Designing a nanobody against peptidylprolyl isomerase

The target is a peptidylprolyl isomerase with this sequence: MGVHVETIAPGDGRTFPKRGQTCVVHYTGMLEDGKKFDSSRDRNKPFKFVMGKQEVIRGWEEGVAQMSVGQRAKMTISPDYAYGSTGHPGIIPPNATLIFDVELMKLE

The starting nanobody, numbered sequentially rather than by an antibody scheme, is: QVQLVESGGGSVQAGGSLRLSCVASGDTSYTRIMGWFRQAPGKEREGVAALLRESGYPYYADSVKGRFTVSLDNAKNTVYLQMNSLKPEDTALYYCAADDSLLFNVLRASRYDYWGQGTQVTVSA

The predicted pose of the binder on its target:
Amino acid sequence: MGVHVETIAPGDGRTFPKRGQTCVVHYTGMLEDGKKFDSSRDRNKPFKFVMGKQEVIRGWEEGVAQMSVGQRAKMTISPDYAYGSTGHPGIIPPNATLIFDVELMKLE
Amino acid sequence: QVQLVESGGGSVQAGGSLRLSCVASGDTSYTRIMGWFRQAPGKEREGVAALLRESGYPYYADSVKGRFTVSLDNAKNTVYLQMNSLKPEDTALYYCAADDSLLFNVLRASRYDYWGQGTQVTVSA
């Protein structure tokens, strides 16, 4: 249960997000069957969030914190670290395990 | 870029109704979630209602459930907030907001990228 991070491409191995820093990422979010539900790449606009401010689901806070700048990773997130039993009706079903392809582009 | 323009605010006696509108123009690819927020003097901005454009699914703050209804007219790129059974504590500047990510709690203002200028709602006792 939680978040599992598998490296697709390595980062610098030294620059990790700290509480209060803005993480700048590209991501694609998918259901377990491969159906995409969200992507910053489709919008051609990087996504930004502040680490440690609970701006994103728990799996992202814990998963991206394990990534160094430049890293691209597959994050597998259990429902209790994502949208739980509620989901986003019509888009993400209840109790869905989510898969994210995330690239940590920089910290600001 | 998307531009959000609210309208429909005004003054009404307690128990009355108002309907707010928010017209989105420009590049609406960044408006997957649209929401209504409000800020009373001396208070923090708080989420009121939000809507997923793709599914039409609404979210409501507990304080407005059963009284307010959020809806969307996709053909007009317009989100509405129907406010019924208004109370003096609903008095606030009401903002329309939009964002392109599903990663946030949709009633939490801190990450919404796009904001309107606000429309005042005043409810007298």

Every structure and change in binding described here is a computed prediction, not a measurement.

The first trial makes Y30F and Y114T in the starting design, which is the current lead until something beats it. The binder's Y30, in CDR1, rests against target R43, while Y114, in CDR3, only grazes target K45. Do these edits leave the target bound more firmly? No, it is predicted to be held about as firmly, and neither edit is kept. F30 still rests against R43, and T114 makes no steady contact. The ring at position 30 seems able to do its job without a hydroxyl.

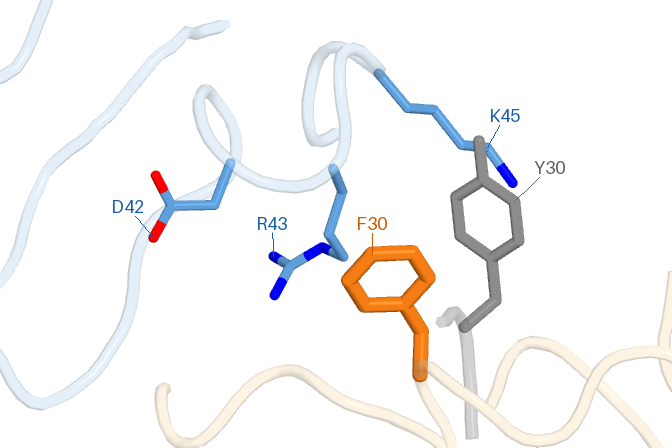
Y30F is shown near target D42, R43 and K45, with the old side chain gray, the new one orange and target residues blue. Dashes in these pictures mark polar contacts in a single prediction; the discussion ignores those that don't recur across predictions.

Next come F104G and R108L, both in CDR3. The binder's F104 lies against target F47 and E55, and R108 touches target Q54 and hydrogen-bonds to the backbone of K53 and Q54. Is this pair cause for worry or for hope? Neither, as predicted binding hardly moves, and the lead stays. G104 makes a backbone hydrogen bond to target Y83, and L108 settles against E55. The new contacts may roughly repay the lost ones.

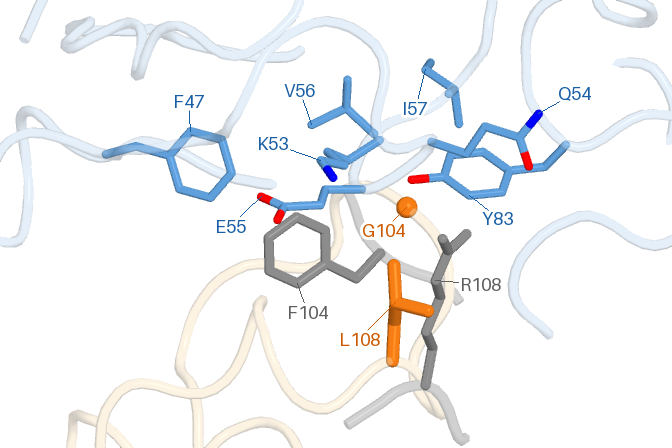
F104G and R108L are shown with target F47, K53, Q54, E55 and Y83.

The binder's D100, in CDR3, meets target R43 through a salt bridge, side-chain packing and a backbone hydrogen bond. Would D100L be expected to raise or lower binding? Raise it, most likely, and this variant becomes the current lead. L100 keeps the backbone bond and the packing, although the salt bridge goes, as does a hydrogen bond from binder S101 to target Y27. Arginine has a long hydrocarbon stem, and covering it with leucine may be worth more than a charge pair that must compete with water.

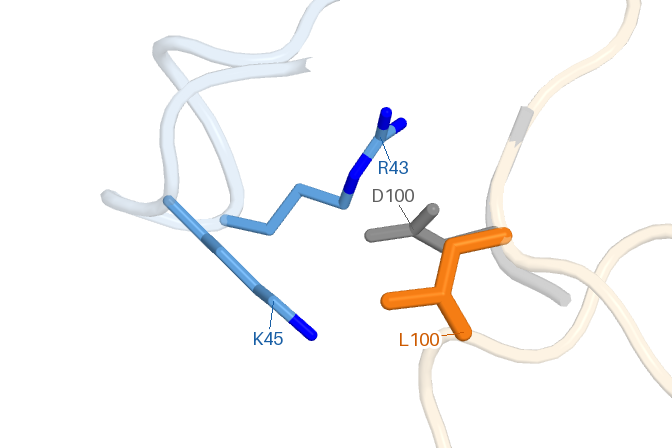
D100L is shown with target R43 and K45.

The following trial combines L100Y and L102E in CDR3. L100 holds target R43, while L102 nestles against target H88 and I91 and bonds through its backbone to D38 and Y83. Is it fair to say this variant outperforms the current lead? No, it is predicted to underperform and is set aside. Y100 touches R43 and K45 but loses its backbone bond. E102 still touches I91, with a backbone bond to H88 in place of those to D38 and Y83. A carboxylate may sit poorly so near the acidic D38, though either edit could be responsible.

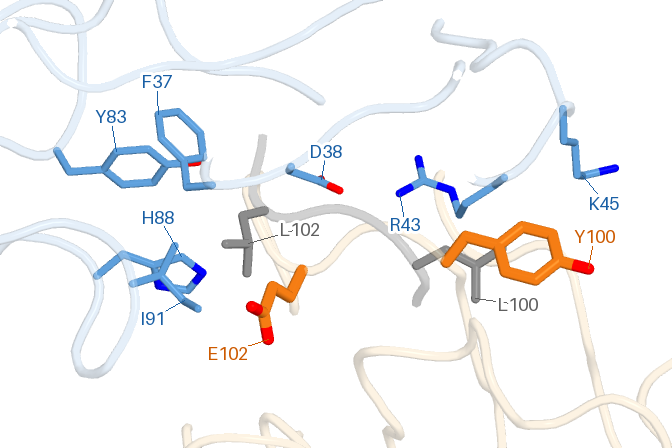
L102E and L100Y are shown with target D38, R43, K45, Y83, H88 and I91.

The binder's small S101, in CDR3, sits against target F47. Were the binder to carry S101W, how would it fare? Likely worse than the current lead, so serine stays. W101 reaches target Y27, S40 and R43 as well as F47, while binder Y114 loses a hydrogen bond to target K45. Touching more of the target does not guarantee a better fit, and the bulky ring may crowd this spot.

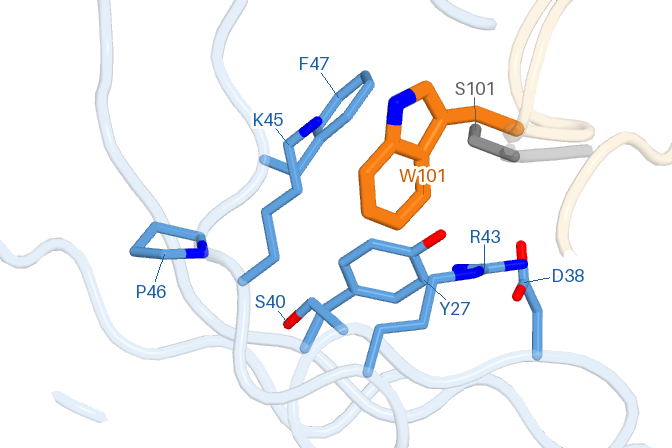
S101W is shown with target Y27, S40, R43 and F47.

Now take R32N in CDR1 with E54A in CDR2. The binder's R32 forms a salt bridge with target D38 and a hydrogen bond to the backbone of F37, and E54 leans on target I91. Is the pair an upgrade? No, it is a large predicted downgrade and is dropped. The complex cannot be modelled with confidence, so there are no new contacts to trust. Losing the arginine's charge and reach is a plausible cause, but this trial cannot separate the two edits.

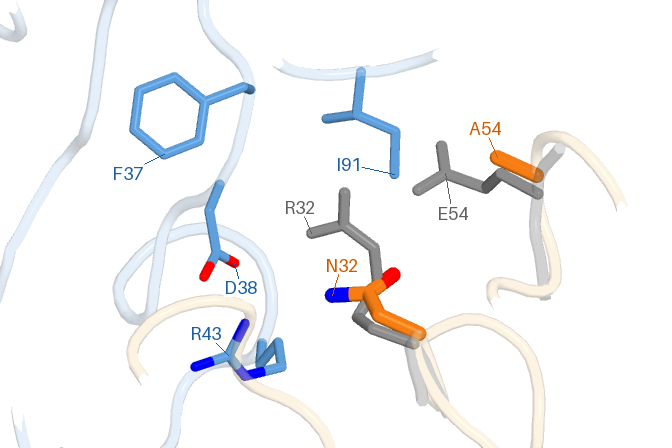
R32N and E54A are shown with target F37, D38, R43 and I91.

The binder's D99, in CDR3, has no steady contact with the target. Does D99Q give a firmer hold than the current lead has? No, the predicted hold is much the same, and the edit is not kept. Q99 also stays clear of the target. Nearby, binder S101 gains hydrogen bonds to target Y27 and D38, and L102 meets D38, but binder R111 leaves target F47 and Y114 loses its bond to K45. These indirect shifts may cancel out.

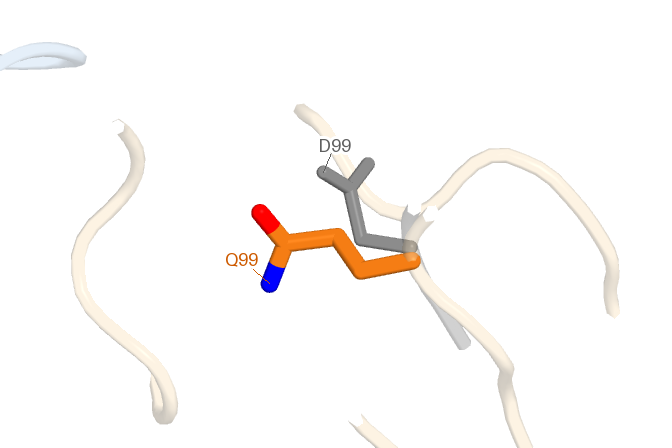
D99Q is shown, with no target residue close enough to be drawn.

R32S, made alone, replaces the binder arginine that pairs with target D38 and bonds to the backbone of F37. Should we be worried or encouraged? Worried, since binding is predicted to worsen sharply, and R32 stays. Again no reliable bound arrangement emerges. Serine is short and neutral, so it presumably cannot reach either partner. Changing this position is enough for a large loss, even with binder E54 intact.

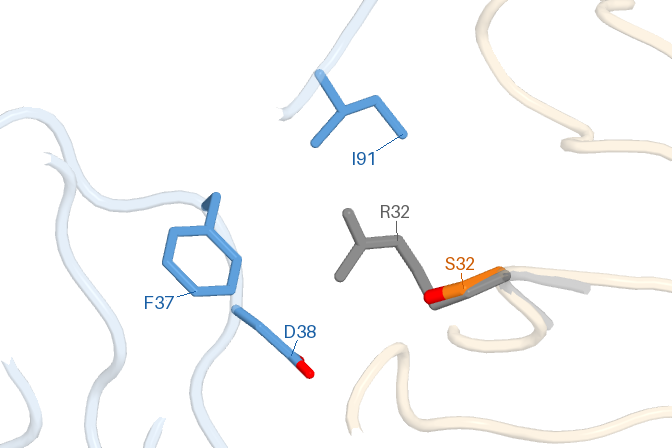
R32S is shown with target F37, D38 and I91.

In CDR2, the binder's L52 rests on target H88. Should L52R raise or lower binding relative to the current lead? The prediction is that it lowers it greatly, so the edit is discarded. The binder cannot be confidently placed on the target. A long, charged side chain may be hard to accommodate where leucine makes a compact, nonpolar contact with the histidine ring.

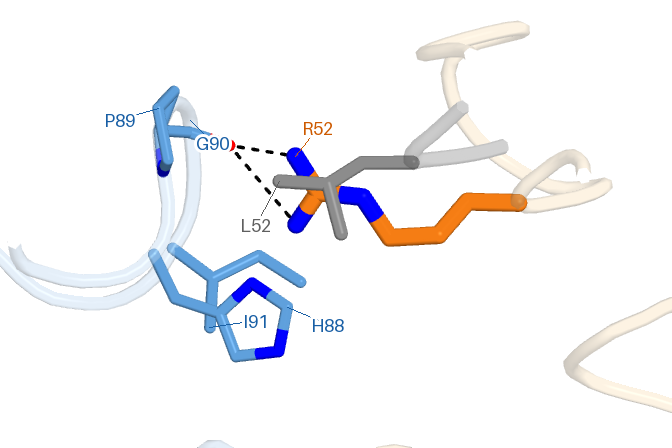
L52R is shown with target H88, P89, G90 and I91.

F104G returns, this time by itself. In the current lead, which carries L100, the binder's F104 only brushes target E55, V56, Y83 and H88. Can we say the glycine variant outperforms that lead? Yes, it is predicted to, and it takes over. G104 just skims E55, and binder L102 gains contact with target D38. Removing an underused ring may let CDR3 settle better. The earlier, neutral trial of this edit included R108L and still had D100, so context may explain the difference.

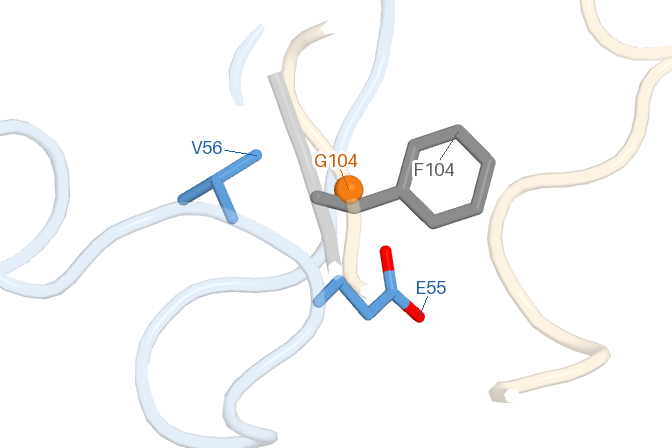
F104G is shown with target E55 and V56.

The next trial joins S55T in CDR2 with R108L and R111M in CDR3. The binder's S55 hydrogen-bonds to the backbone of target P89, and R108 to target Q54. R111 lies across target F47 and E55 and bonds to the backbone of K48. How would a binder with these edits fare? Likely better than the current lead, and all three are carried forward. T55 touches target G90, L108 lies on E55, and M111 keeps the packing on F47 and E55. Binder L103 trades its backbone bond with target I57 for one with Y83. Nonpolar packing may serve this area better than the lost hydrogen bonds, but no single edit can take the credit.

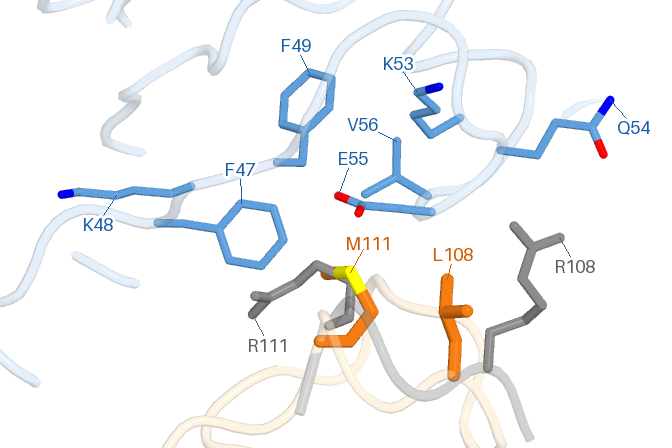
R111M and R108L are shown with target F47, K48, Q54 and E55.

Consider R32G, L108R and M111L together. The binder's R32 holds target F37 and D38, L108 touches target E55, and M111 covers F47 and E55. Is this an upgrade? No, the prediction is a steep downgrade, and none of the edits stays. G32 has no steady contact, R108 barely reaches target K53 and Q54, and L111 adds target F49 to the packing methionine made. Given the R32S result, the missing R32 is the main suspect, which leaves the other edits hard to judge.

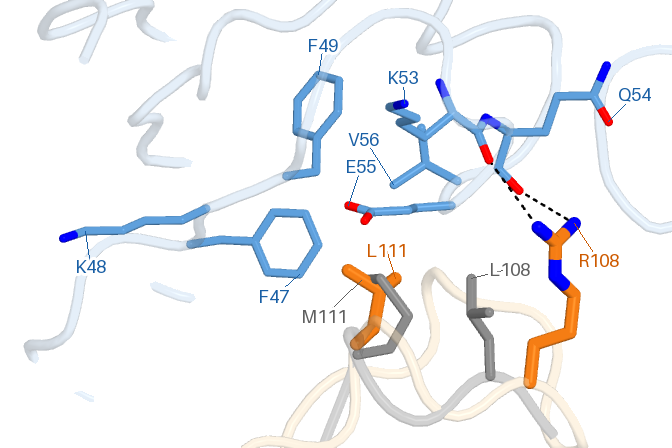
M111L and L108R are shown with target F47, F49, K53, Q54 and E55.

Another trial makes L52I and Y59V in CDR2 and D113Y in CDR3. In the current lead, L52 lies against target H88 and P89, Y59 hydrogen-bonds to H88, and D113 forms a salt bridge with target K45. Is the target then held more firmly? No, far less firmly by prediction, so the lead stands. I52 touches only H88, V59 loses steady contact, and binder L102 loses a backbone bond to H88. Y113 packs against K45 and hydrogen-bonds to it. A looser grip around H88 could explain the fall, although the lost salt bridge may contribute.

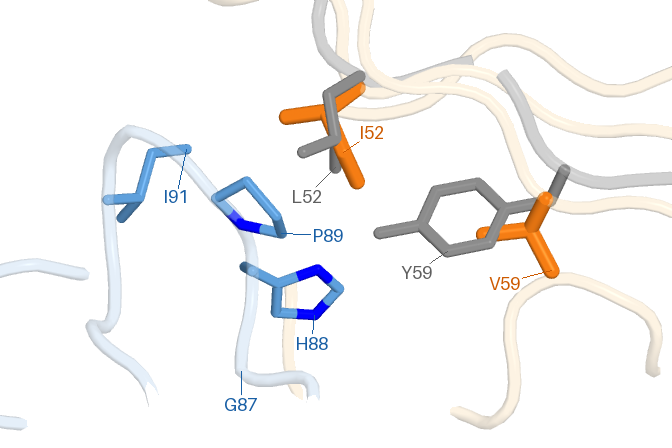
L52I and Y59V are shown with target G87, H88, P89 and I91.

Then come L52S and Y57R in CDR2, with L100M in CDR3. The binder's L52 touches target H88 and P89, Y57 rests on P89, and L100 holds target R43. Is there reason for concern or for optimism? Concern, because predicted binding falls a long way, and the set is rejected. S52 makes no steady contact, and binder L102 again loses its bond to H88. R57 and M100 keep their predecessors' contacts. That points toward position 52, where serine is probably too small and polar, though the edit is not isolated.

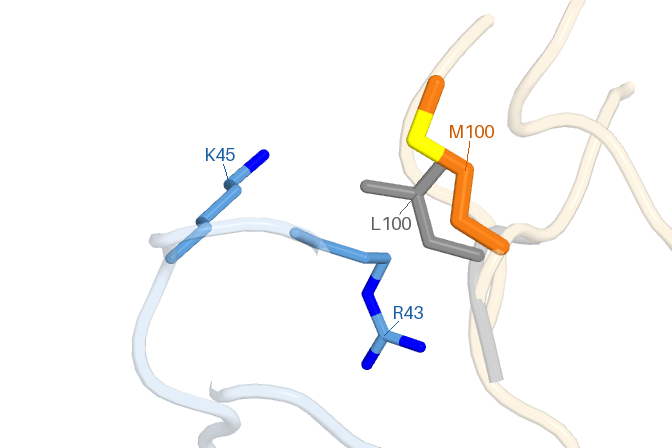
L100M is shown with target R43 and K45.

R32Q and I33V alter neighbors in CDR1. The binder's R32 engages target D38 and the F37 backbone, whereas I33 has no steady target contact. Would the pair be expected to raise or lower binding? Lower it, most likely, so it is not adopted. Q32 hydrogen-bonds to D38 but lacks the salt bridge and the bond to F37, and V33 stays off the target. The loss is milder than with asparagine, serine or glycine at 32, perhaps because glutamine keeps part of arginine's role, though the accompanying edits differ.

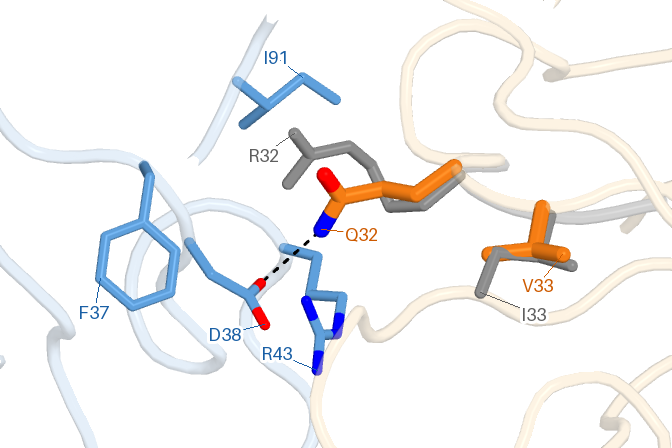
R32Q and I33V are shown with target F37, D38, R43 and I91.

L52Q is now paired with L103K. The binder's L52 rests on target H88 and P89. L103, in CDR3, sits among target Y27, F47, W60 and F100, with a backbone bond to Y83. Does this variant outperform the current lead? No, it is predicted to fall far short and is dropped. No trustworthy model of the complex results. Burying lysine's charge in an aromatic pocket should be costly, but every other variant at position 52 also fares badly, so the loss cannot be pinned on L103K alone.

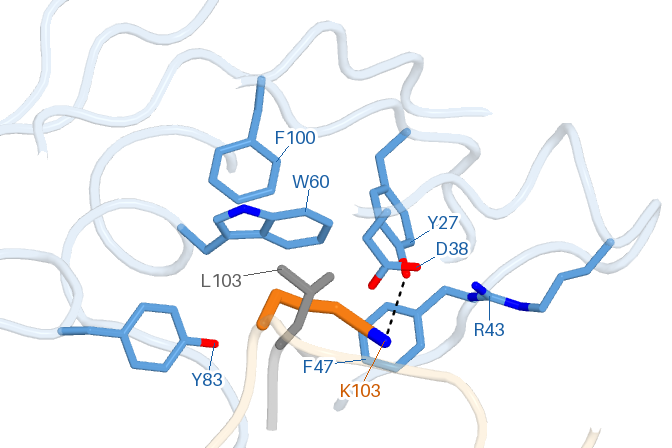
L103K is shown with target Y27, F47, W60, Y83 and F100.

Now D99Q is combined with V106L, both in CDR3. The binder's D99 makes no steady target contact, and V106 only just reaches target H88. With these edits, how would the binder fare? Likely better than the current lead, and both are kept. L106 packs against H88, Q99 remains off the target, and binder S101 gains hydrogen bonds to target Y27 and D38. D99Q alone brought those bonds to an earlier lead without a net gain, so leucine's longer reach is the likelier explanation, although V106L is never tried alone.

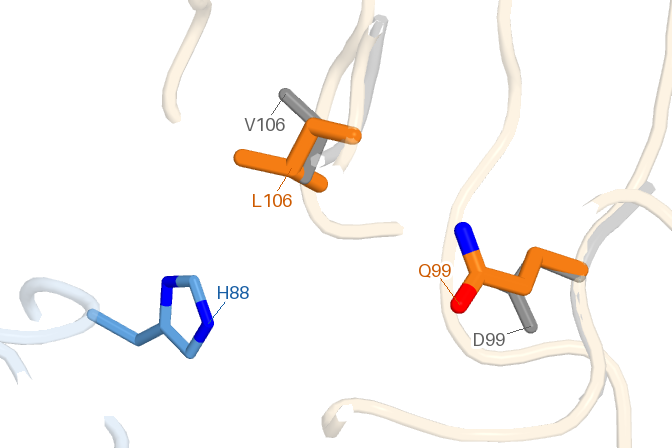
V106L and D99Q are shown with target H88.

The best design overall carries S55T, D99Q, D100L, F104G, V106L, R108L and R111M. It is predicted to bind far better than the start, with a confidently modelled interface. Its sequence is: QVQLVESGGGSVQAGGSLRLSCVASGDTSYTRIMGWFRQAPGKEREGVAALLRETGYPYYADSVKGRFTVSLDNAKNTVYLQMNSLKPEDTALYYCAAQLSLLGNLLLASMYDYWGQGTQVTVSA

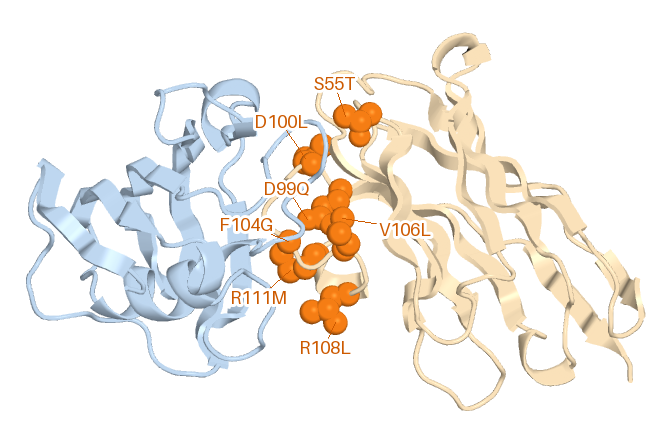
The whole final complex is shown with the target pale blue, the binder pale orange and the side chains that differ from the start as orange spheres.

For this target, the predictions favor a long, positive side chain at binder position 32, where arginine meets target D38 and the F37 backbone. They also favor close packing around target H88, supplied by binder L52, L102 and L106, alongside a hydrogen bond from Y59. Binder L103 fills the aromatic pocket of target Y27, F47, W60 and F100, which appears to suit a nonpolar residue, though the only challenge to it comes with a second edit.

Around these contacts, the predictions prefer leucine to aspartate at binder position 100, against target R43, and small residues at 101 and 104, namely serine and glycine. Binder L108 and M111 suit the surface at target E55 and F47, with support only as a group with T55. The changes to avoid on this evidence are replacing R32 or L52, putting a bulky ring at 101 and, less certainly, placing a charge at 102 or 103.